The target was the thiamine biosynthesis protein ThiS from Carboxydocella.

Target sequence: MVEILLNGQPTSIEAGTTIAALLASKNLNPQLVVVEVNREIIDRNRFAEVALNPGDQVEIVKFLGGG

Starting nanobody binder, numbered sequentially along the chain: QVQLVESGGGLVQAGGTLKLSCAASGSTSNFFAMAWYRQAPGKQRELVASIGEGGNTDYADSVKGRFTISKDNAENTLYLRMNSLKPEDTAVYYCKAWVYVRGRLHSYWGQGTQVTVSS

This is the structural model for those sequences.
């Protein structure tokens, strides 16, 4: 387990968790969010390839209600 | 270029109410998403509330039921109504907006407005 900051809150995740895996674990539709890691907007097509590291500042912002 | 200017911060007693404004200028009025963040001394900046282009809202658990985000498209202004304020809400509050410019998503920050809640 490693710790990240998710929307400003300390959050434990398994080592090697990708953005895509994090979104799935929270039942978030990748088409309906904006994700920033360490103040960089991450393109949706990279969600499955970008793994999160200890201490990463992750912002997930929902912009549409898809259910 | 988009410019965001926050206002409405100040000193308020616990239990009080405050309404923050974020006036947007310099580009399109059709933002992809807008949000309020806050950063208390010694703490990381945290997402407080967000609103999407279609009006869908989301809130941090710590403020649900007390804060309301809204947007006035005619005035191009984002609001945060804060009720039942607590000393823990003391922070600099920042407005953030996302807009597509020729297919690329850009974000812009405001300068922040101080909110201080005394016990």
């Amino acid at each position: 387990m490693v710790e990240i900051l998710l929307n400003g809150q300390p959050t434990s995740i398994e080592a090697g968790t990708t953005i895509a895996a994090l979104l799935a674990s929270k039942n978030l539709n990748p088409q309906l969010v904006v994700v920033e890691v360490n103040r960089e907007i991450i393109d949706r097509n990279r969600f499955a390839e970008v793994a999160l590291n200890p201490g990463d500042q992750v912002e997930i912002v929902k912009f549409l209600g898809g259910g | 270029q988009v410019q965001l200017v926050e206002s409405g911060g100040g000193l308020v007693q616990a239990g009080g109410t405050l309404k923050l404004s974020c006036a947007a200028s310099g580009s399109t009025s059709n933002f992809f998403a807008m949000a309020w963040y806050r950063q208390a001394p010694g703490k990381q900046r945290e997402l407080v509330a967000s609103i999407g282009e279609g009006g869908n809202t989301d809130y941090a658990d710590s403020v649900k039921g007390r804060f309301t985000i809204s947007k006035d498209n005619a005035e191009n202004t984002l609001y945060l109504r804060m009720n039942s304020l607590k000393p823990e809400d003391t922070a600099v509050y920042y407005c953030k907006a996302w807009v597509y410019v020729r297919g690329r998503l850009h974000s812009y920050w405001g300068q922040g407005t101080q909110v201080t809640v005394s016990s």

Nothing was measured in the laboratory; every structure and effect described here came from a structure prediction model.

The CDR2 substitutions Gly52Asn and Asn56Asp in the binder were predicted to weaken binding. Asn52 leaned on the target's Phe63, which glycine had only grazed, while Asp56 hydrogen-bonded to the backbone of target Gly65 but let go of Leu64. Framework contacts grew, yet the binder's Trp98 and Asp58 lost their packing against target Val34 and Lys62, respectively, which may have outweighed the gains. The starting design remained the baseline.

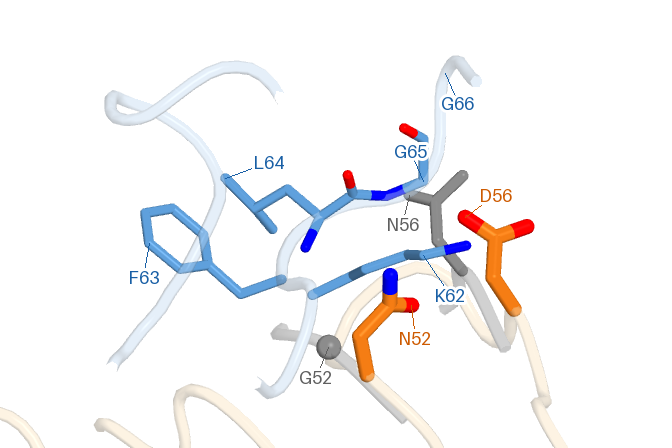
Gly52Asn and Asn56Asp beside target Lys62 to Gly66, with old side chains in gray, new ones in orange and target residues in blue. Throughout, dashed lines are the polar contacts of just the one model drawn; the text goes by what most predictions agree on, which may be fewer bonds.

Asp58Tyr, also in CDR2, was computed to be unfavorable for binding. Tyrosine still lay against the target's Lys62 but, being uncharged, could not keep aspartate's salt bridge. Binder contacts with target Asn7, Gln9 and Gly65 also lapsed, so the cost may have gone beyond the charge. The candidate was dropped.

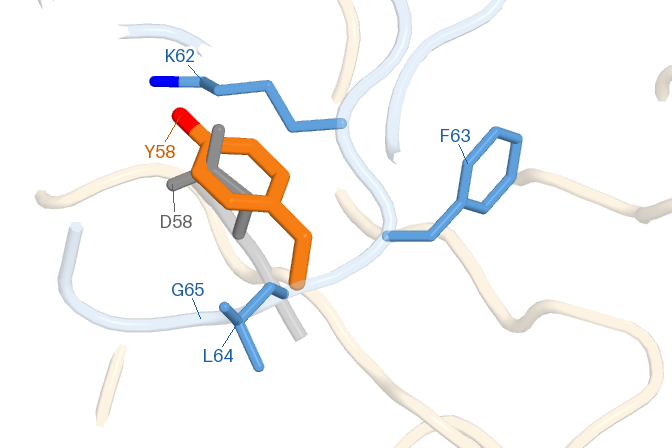
Asp58Tyr near target Lys62, Phe63, Leu64 and Gly65.

The paired CDR3 substitutions Leu105Phe and Ser107Leu reduced predicted affinity. Leu105 had rested on the target's Val34 and Ile41, and Ser107 had sat at the fringe of Glu36 and Ile41. The candidate could not be placed reliably on the target, leaving no new contacts to interpret, and the baseline stood.

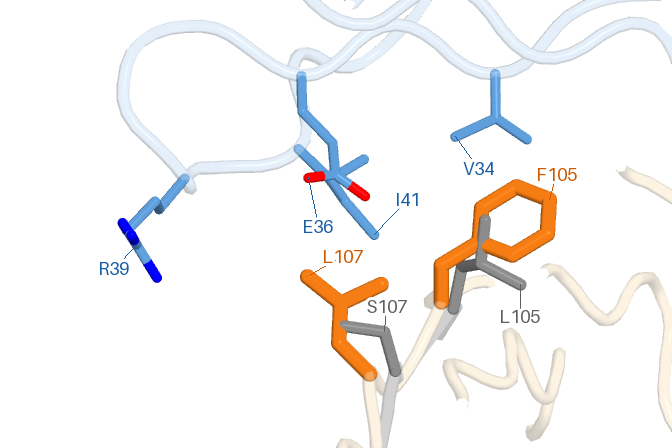
Leu105Phe and Ser107Leu near target Val34, Glu36, Arg39 and Ile41.

Glu53Tyr in the binder's CDR2, combined with Leu105Phe in CDR3, greatly strengthened modelled binding. Where glutamate had scarcely reached the target's Phe63, Tyr53 formed a backbone-to-backbone hydrogen bond with it and lay against Leu64, a plausible partner for an aromatic ring. Phe105 kept leucine's contacts with target Val34 and Ile41, and the binder's framework Tyr37 gained packing and a hydrogen bond with target Glu59. Both substitutions entered the baseline.

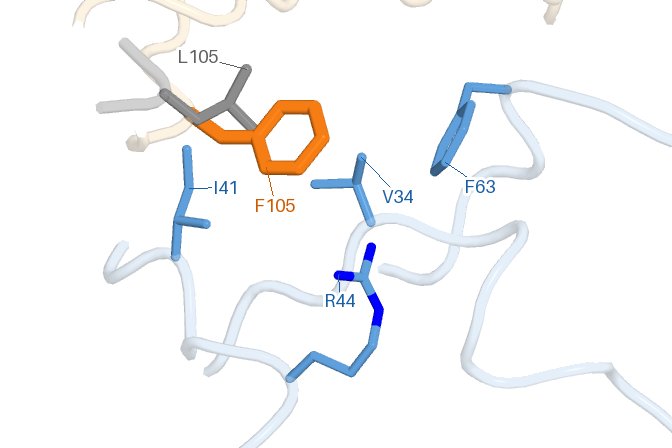
Leu105Phe among target Val34, Ile41, Arg44 and Phe63.

Tyr53Asp was predicted to be highly unfavorable for binding. Aspartate lost the backbone hydrogen bond and only brushed the target's Phe63 and Leu64. Together with the weak contact made earlier by glutamate, this suggested that an acidic group at binder position 53 suited these nonpolar neighbors poorly. Tyr53 stayed.

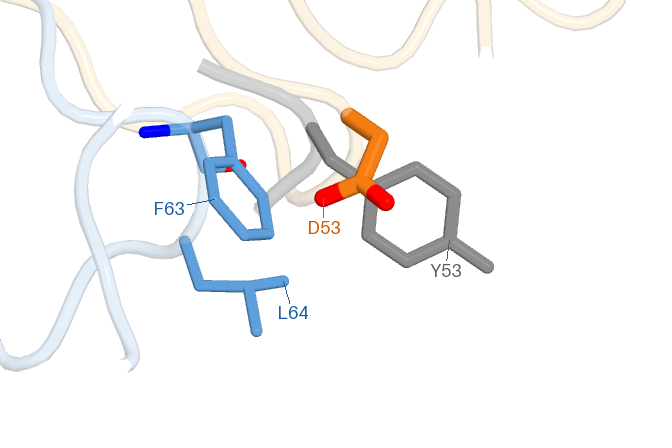
Tyr53Asp next to target Phe63 and Leu64.

The Phe105Gln substitution in CDR3 enhanced computed affinity and was carried forward. Glutamine held on to the target's Ile41 but gave up Val34, which the binder's Phe32 now contacted. A slimmer, flexible side chain may have given Phe32 room, and position 105 evidently did not need to be hydrophobic.

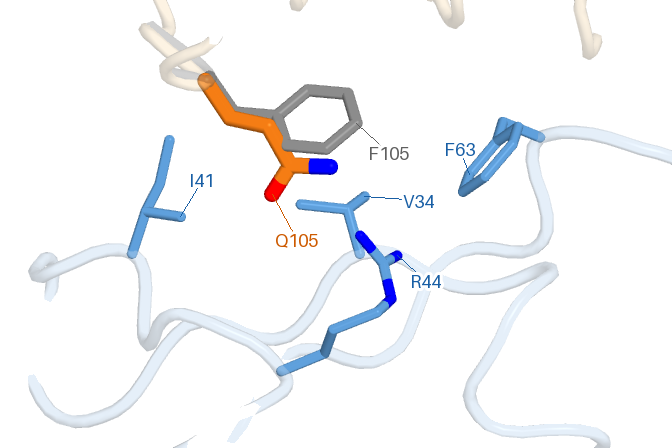
Phe105Gln among target Val34, Ile41, Arg44 and Phe63.

The CDR2 substitutions Gly54Glu and Asn56Leu in the binder were expected to strengthen binding. Glu54 settled against the target's Leu64, which glycine had hardly met. Leu56 kept contact with Leu64 and traded Gly65, hydrogen bond included, for Lys62, whose long hydrocarbon stem can accommodate a leucine. The binder's Lys96 added a salt bridge to target Glu59, although its Ala33 lost contact with target Phe63 and its Tyr53 lost the backbone hydrogen bond. The pair joined the baseline, with neither substitution individually credited.

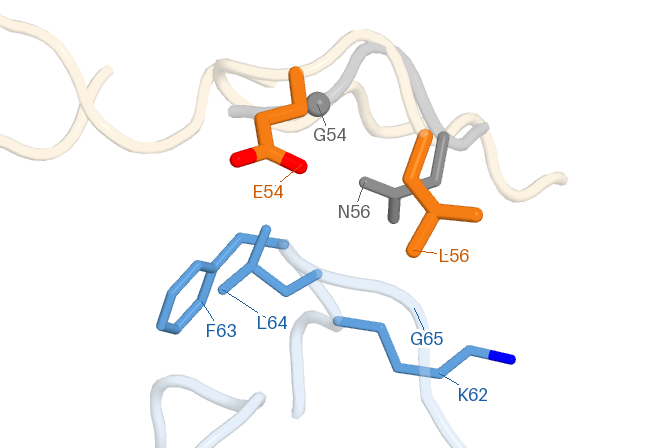
Gly54Glu and Asn56Leu along target Lys62, Phe63, Leu64 and Gly65.

Gly52Val in CDR2 with Ser107Phe in CDR3 was strongly unfavorable for predicted binding, and no dependable complex emerged. In the baseline, Gly52 lay just by the target's Phe63, and Ser107 had come to hydrogen-bond with target Glu36. Both substitutions added bulk, and phenylalanine also removed the bonding hydroxyl, so either could have been responsible. Neither was kept.

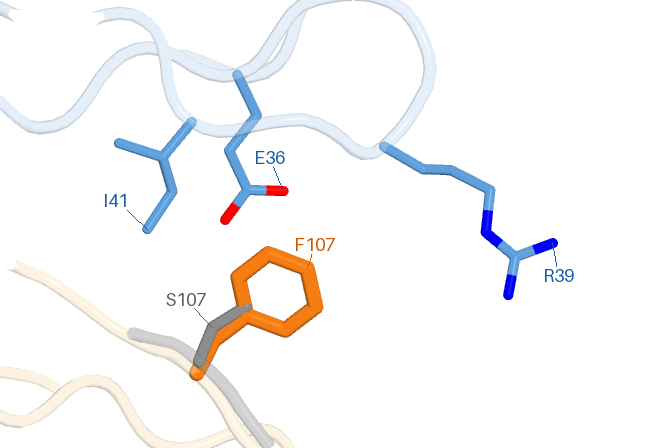
Ser107Phe near target Glu36, Arg39 and Ile41.

The Phe32Asp and Ser107Asp substitutions, in CDR1 and CDR3, sharply reduced expected affinity, again without a trustworthy binding arrangement. One replaced a ring that had rested on the target's Val34 and Phe63 with a charge; the other put an acid where serine had bonded to the acidic Glu36. Lost hydrophobic contact and charge repulsion were both plausible causes, and the pair was discarded.

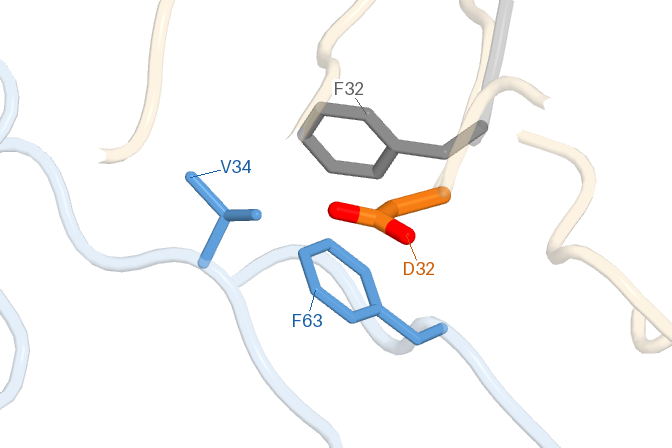
Phe32Asp beside target Val34 and Phe63.

Leu56Tyr in the binder's CDR2, together with Lys96Gln in CDR3, markedly weakened computed binding. Leu56 had fitted against the target's Lys62 and Leu64, while Lys96 had formed salt bridges with Glu36 and Glu59 that a neutral glutamine could not reproduce. The candidate's position on the target was too uncertain to show whether the larger ring or the missing charge mattered more. The baseline was unchanged.

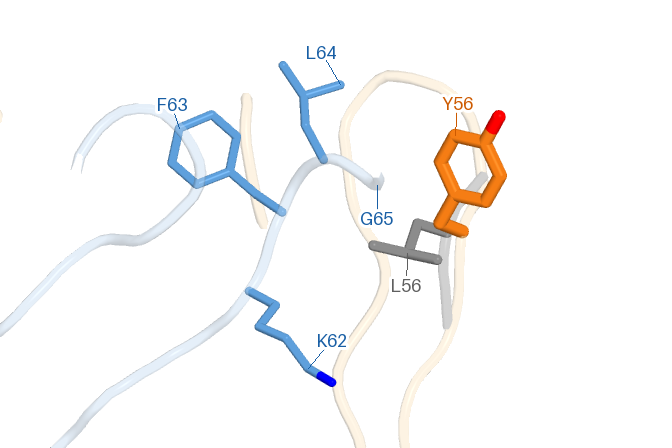
Leu56Tyr near target Lys62 to Gly65, with the variant laid onto the earlier design's pose.

The CDR3 pair Trp98Tyr and His106Phe was modelled as unfavorable for binding. Tyr98 preserved tryptophan's contacts with the target's Val34 and Val61 and its hydrogen bond to Glu36, adding packing against Glu36 and Ile41. Phe106, like histidine, only skimmed Ile41. However, the binder's Lys96 lost its salt bridge to target Glu59, and Ser107 its bond to target Glu36. The extra packing apparently did not repay these polar losses, and the candidate was set aside.

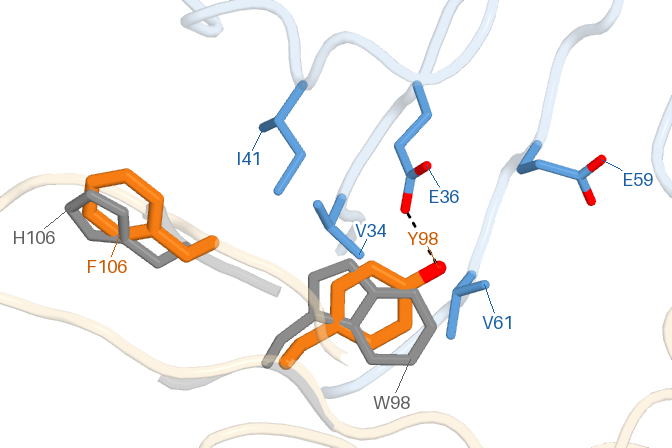
Trp98Tyr and His106Phe near target Val34, Glu36, Ile41, Glu59 and Val61.

The Phe31Ile substitution in CDR1 enhanced predicted affinity and became part of the baseline. Neither residue made lasting contact with the target, so the effect was presumably indirect, perhaps through the shape of the loop. The binder's Ala33 and Leu56 both came up against target Phe63, while the salt bridge from its Asp58 to target Lys62 disappeared.

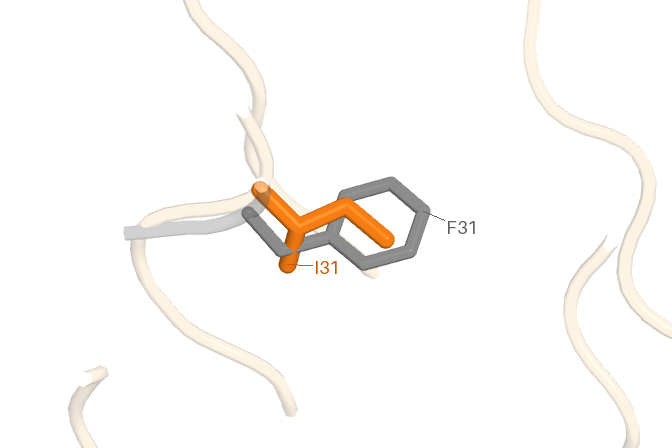
Phe31Ile, with no target residue close enough to be drawn.

The CDR2 substitution Glu54Arg in the binder was computed to weaken binding substantially. Glutamate had lain against the target's Leu64, whereas arginine found no stable partner, and neighboring Tyr53 slipped off target Phe63. The binder's Asp58 regained its salt bridge to target Lys62, but this seemed a poor exchange for the lost packing. Glu54 was retained.

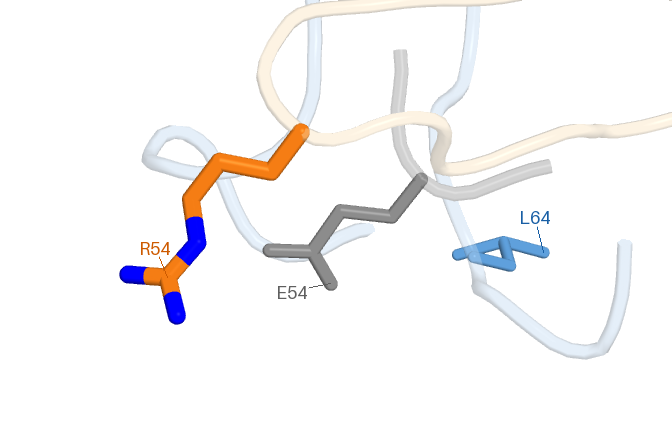
Glu54Arg beside target Leu64.

Tyr53Met in CDR2 with Trp98Tyr in CDR3 was very unfavorable for modelled binding. Tyr53 had covered the target's Phe63 and Leu64, but methionine merely grazed Phe63, hinting that hydrophobicity alone could not replace the ring. Tyr98 again kept tryptophan's contacts and broadened them. Elsewhere, binder Ala33, Glu54 and Lys96 parted from target Phe63, Leu64 and Glu59, respectively, although Asp58 recovered its salt bridge. The loss could not be assigned to one substitution, and both were rejected.

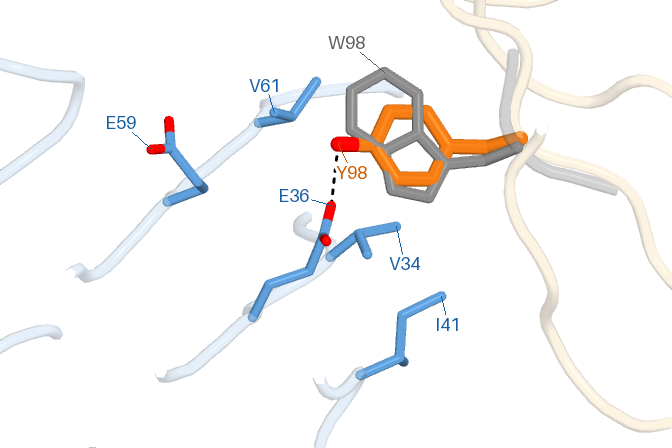
Trp98Tyr among target Val34, Glu36, Ile41, Glu59 and Val61.

The Phe32Tyr and Gly52Ser substitutions, in CDR1 and CDR2, reduced computed affinity by a wide margin. Tyr32 kept phenylalanine's contacts with the target's Val34 and Phe63, and Ser52 met Phe63 more fully than glycine had. Yet the binder's Tyr53 lost both Phe63 and Leu64, and its Glu54 lost Leu64, even as the Asp58 salt bridge returned. A side chain at position 52 may have displaced the loop, though the added hydroxyl at 32 could also have contributed. The baseline held.

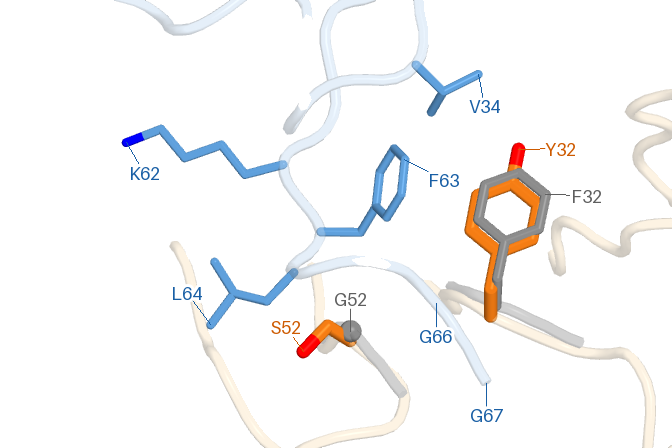
Phe32Tyr and Gly52Ser near target Val34, Lys62, Phe63 and Leu64.

The CDR3 substitution Arg104Pro in the binder was predicted to weaken binding and was not adopted. Neither side chain consistently touched the target, so direct contacts did not explain the result. Proline restricts the backbone and may have altered the fit from a distance, since the binder's Ala33 and Leu56 both lost target Phe63.

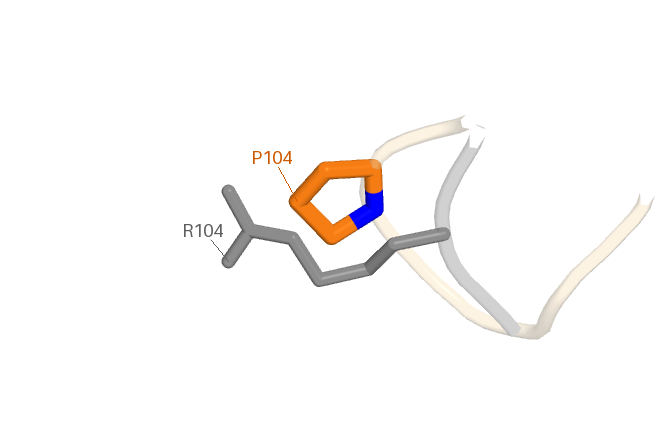
Arg104Pro, with no target residue near enough to be shown.

Ser107Asn in CDR3 was expected to be unfavorable for binding. Asparagine maintained the hydrogen bond to the target's Glu36 and added contact with Ile41, and the Asp58 salt bridge re-formed. However, the binder's Ala33, Tyr53 and Leu56 all came away from target Phe63, suggesting that even modest extra bulk here shifted the binder. Ser107 stayed.

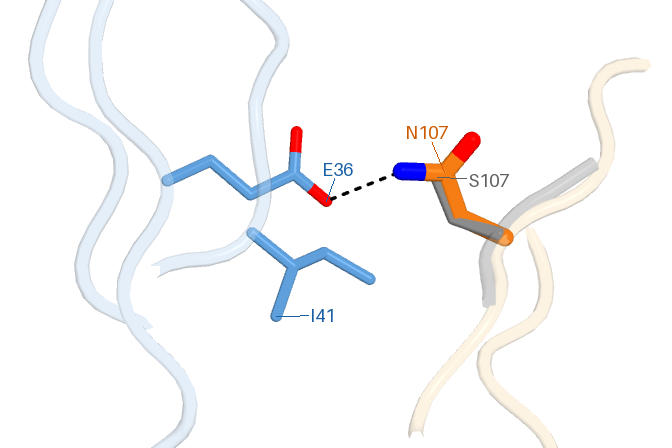
Ser107Asn next to target Glu36 and Ile41.

The Phe32Val substitution in CDR1 greatly reduced modelled affinity. Phenylalanine had spanned the target's Val34 and Phe63, while valine, hydrophobic but probably too short, lost Val34 and hardly reached Phe63. The binder's Tyr53 and Leu56 also left Phe63, and its Lys96 left target Glu59. The Asp58 salt bridge came back without rescuing the candidate, and Phe32 was kept.

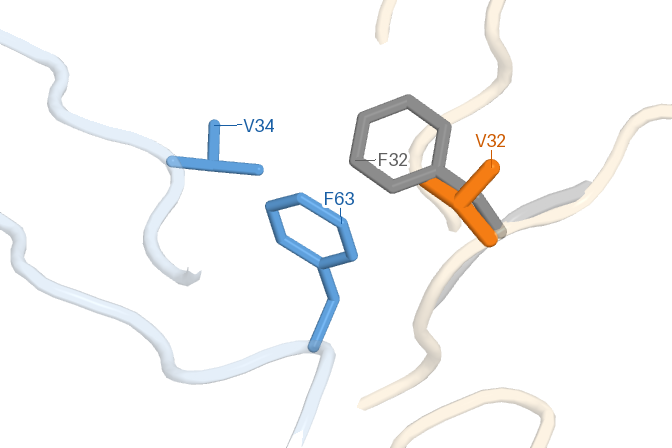
Phe32Val beside target Val34 and Phe63.

Ala33Thr in the binder's CDR1, with Ser50Asp in CDR2, was computed to weaken binding severely. Thr33 kept alanine's contact with the target's Phe63, while Asp50 pressed a charged group against the nonpolar Val61, which serine had only skirted. Tyr53's backbone hydrogen bond and Asp58's salt bridge reappeared, but binder Glu54 left target Leu64, and Leu56 exchanged target Lys62 and Phe63 for Gly65. An awkwardly placed charge or crowding may have disturbed CDR2. Neither substitution was carried forward.

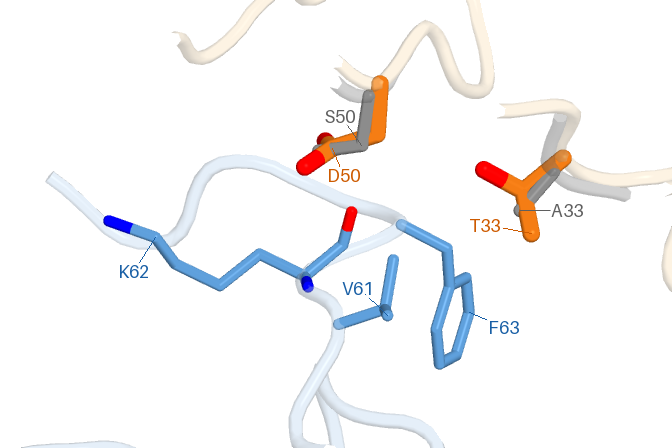
Ala33Thr and Ser50Asp near target Val61, Lys62 and Phe63.

The best design overall carried Phe31Ile, Glu53Tyr, Gly54Glu, Asn56Leu and, by way of phenylalanine, Leu105Gln. It was predicted to bind far better than the starting nanobody, with a confidently modelled interface.

Final sequence: QVQLVESGGGLVQAGGTLKLSCAASGSTSNIFAMAWYRQAPGKQRELVASIGYEGLTDYADSVKGRFTISKDNAENTLYLRMNSLKPEDTAVYYCKAWVYVRGRQHSYWGQGTQVTVSS

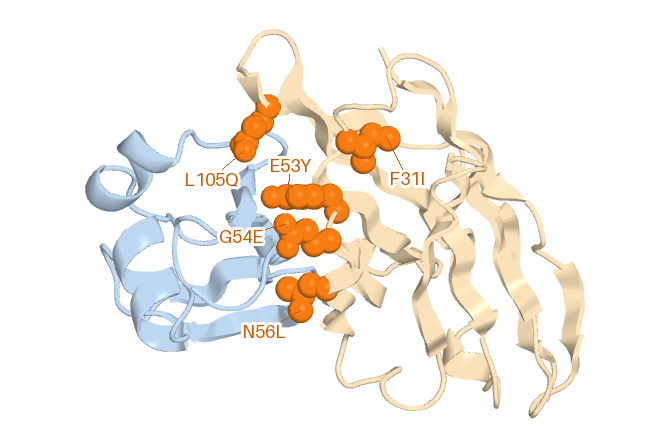
The whole final complex, with the target in pale blue, the binder in pale orange and side chains that differ from the start as orange spheres.

Against this target, the predictions favored close packing around Val34, Phe63 and Leu64. On the binder, that meant aromatic rings at Phe32 and Tyr53, supported by Ala33, Glu54 and the aliphatic Leu56, with isoleucine at 31 helping indirectly. The target's acidic Glu36 and Glu59 were met by the binder's positive Lys96 and by hydrogen-bond donors at Tyr37, Trp98 and Ser107. Trp98 also covered target Val34 and Val61, and Gln105 sufficed against target Ile41. Framework residues Gln44, Glu46 and Leu47 held the target's Leu5 and Asn7 to Gln9, while the binder's Arg45 remained close to the like-charged target Arg39.

The predictions disfavored a short side chain at binder position 32, an acid at 53, arginine at 54, tyrosine at 58, proline at 104 and enlarging Ser107. Replacing Gly52, Lys96 or Trp98 also fared poorly, though each was tested only alongside another substitution. Above all, they favored keeping the binder's loops seated on target Phe63 and Leu64: an added local contact, or a restored salt bridge from binder Asp58 to target Lys62, repeatedly failed to make up for loosening that grip.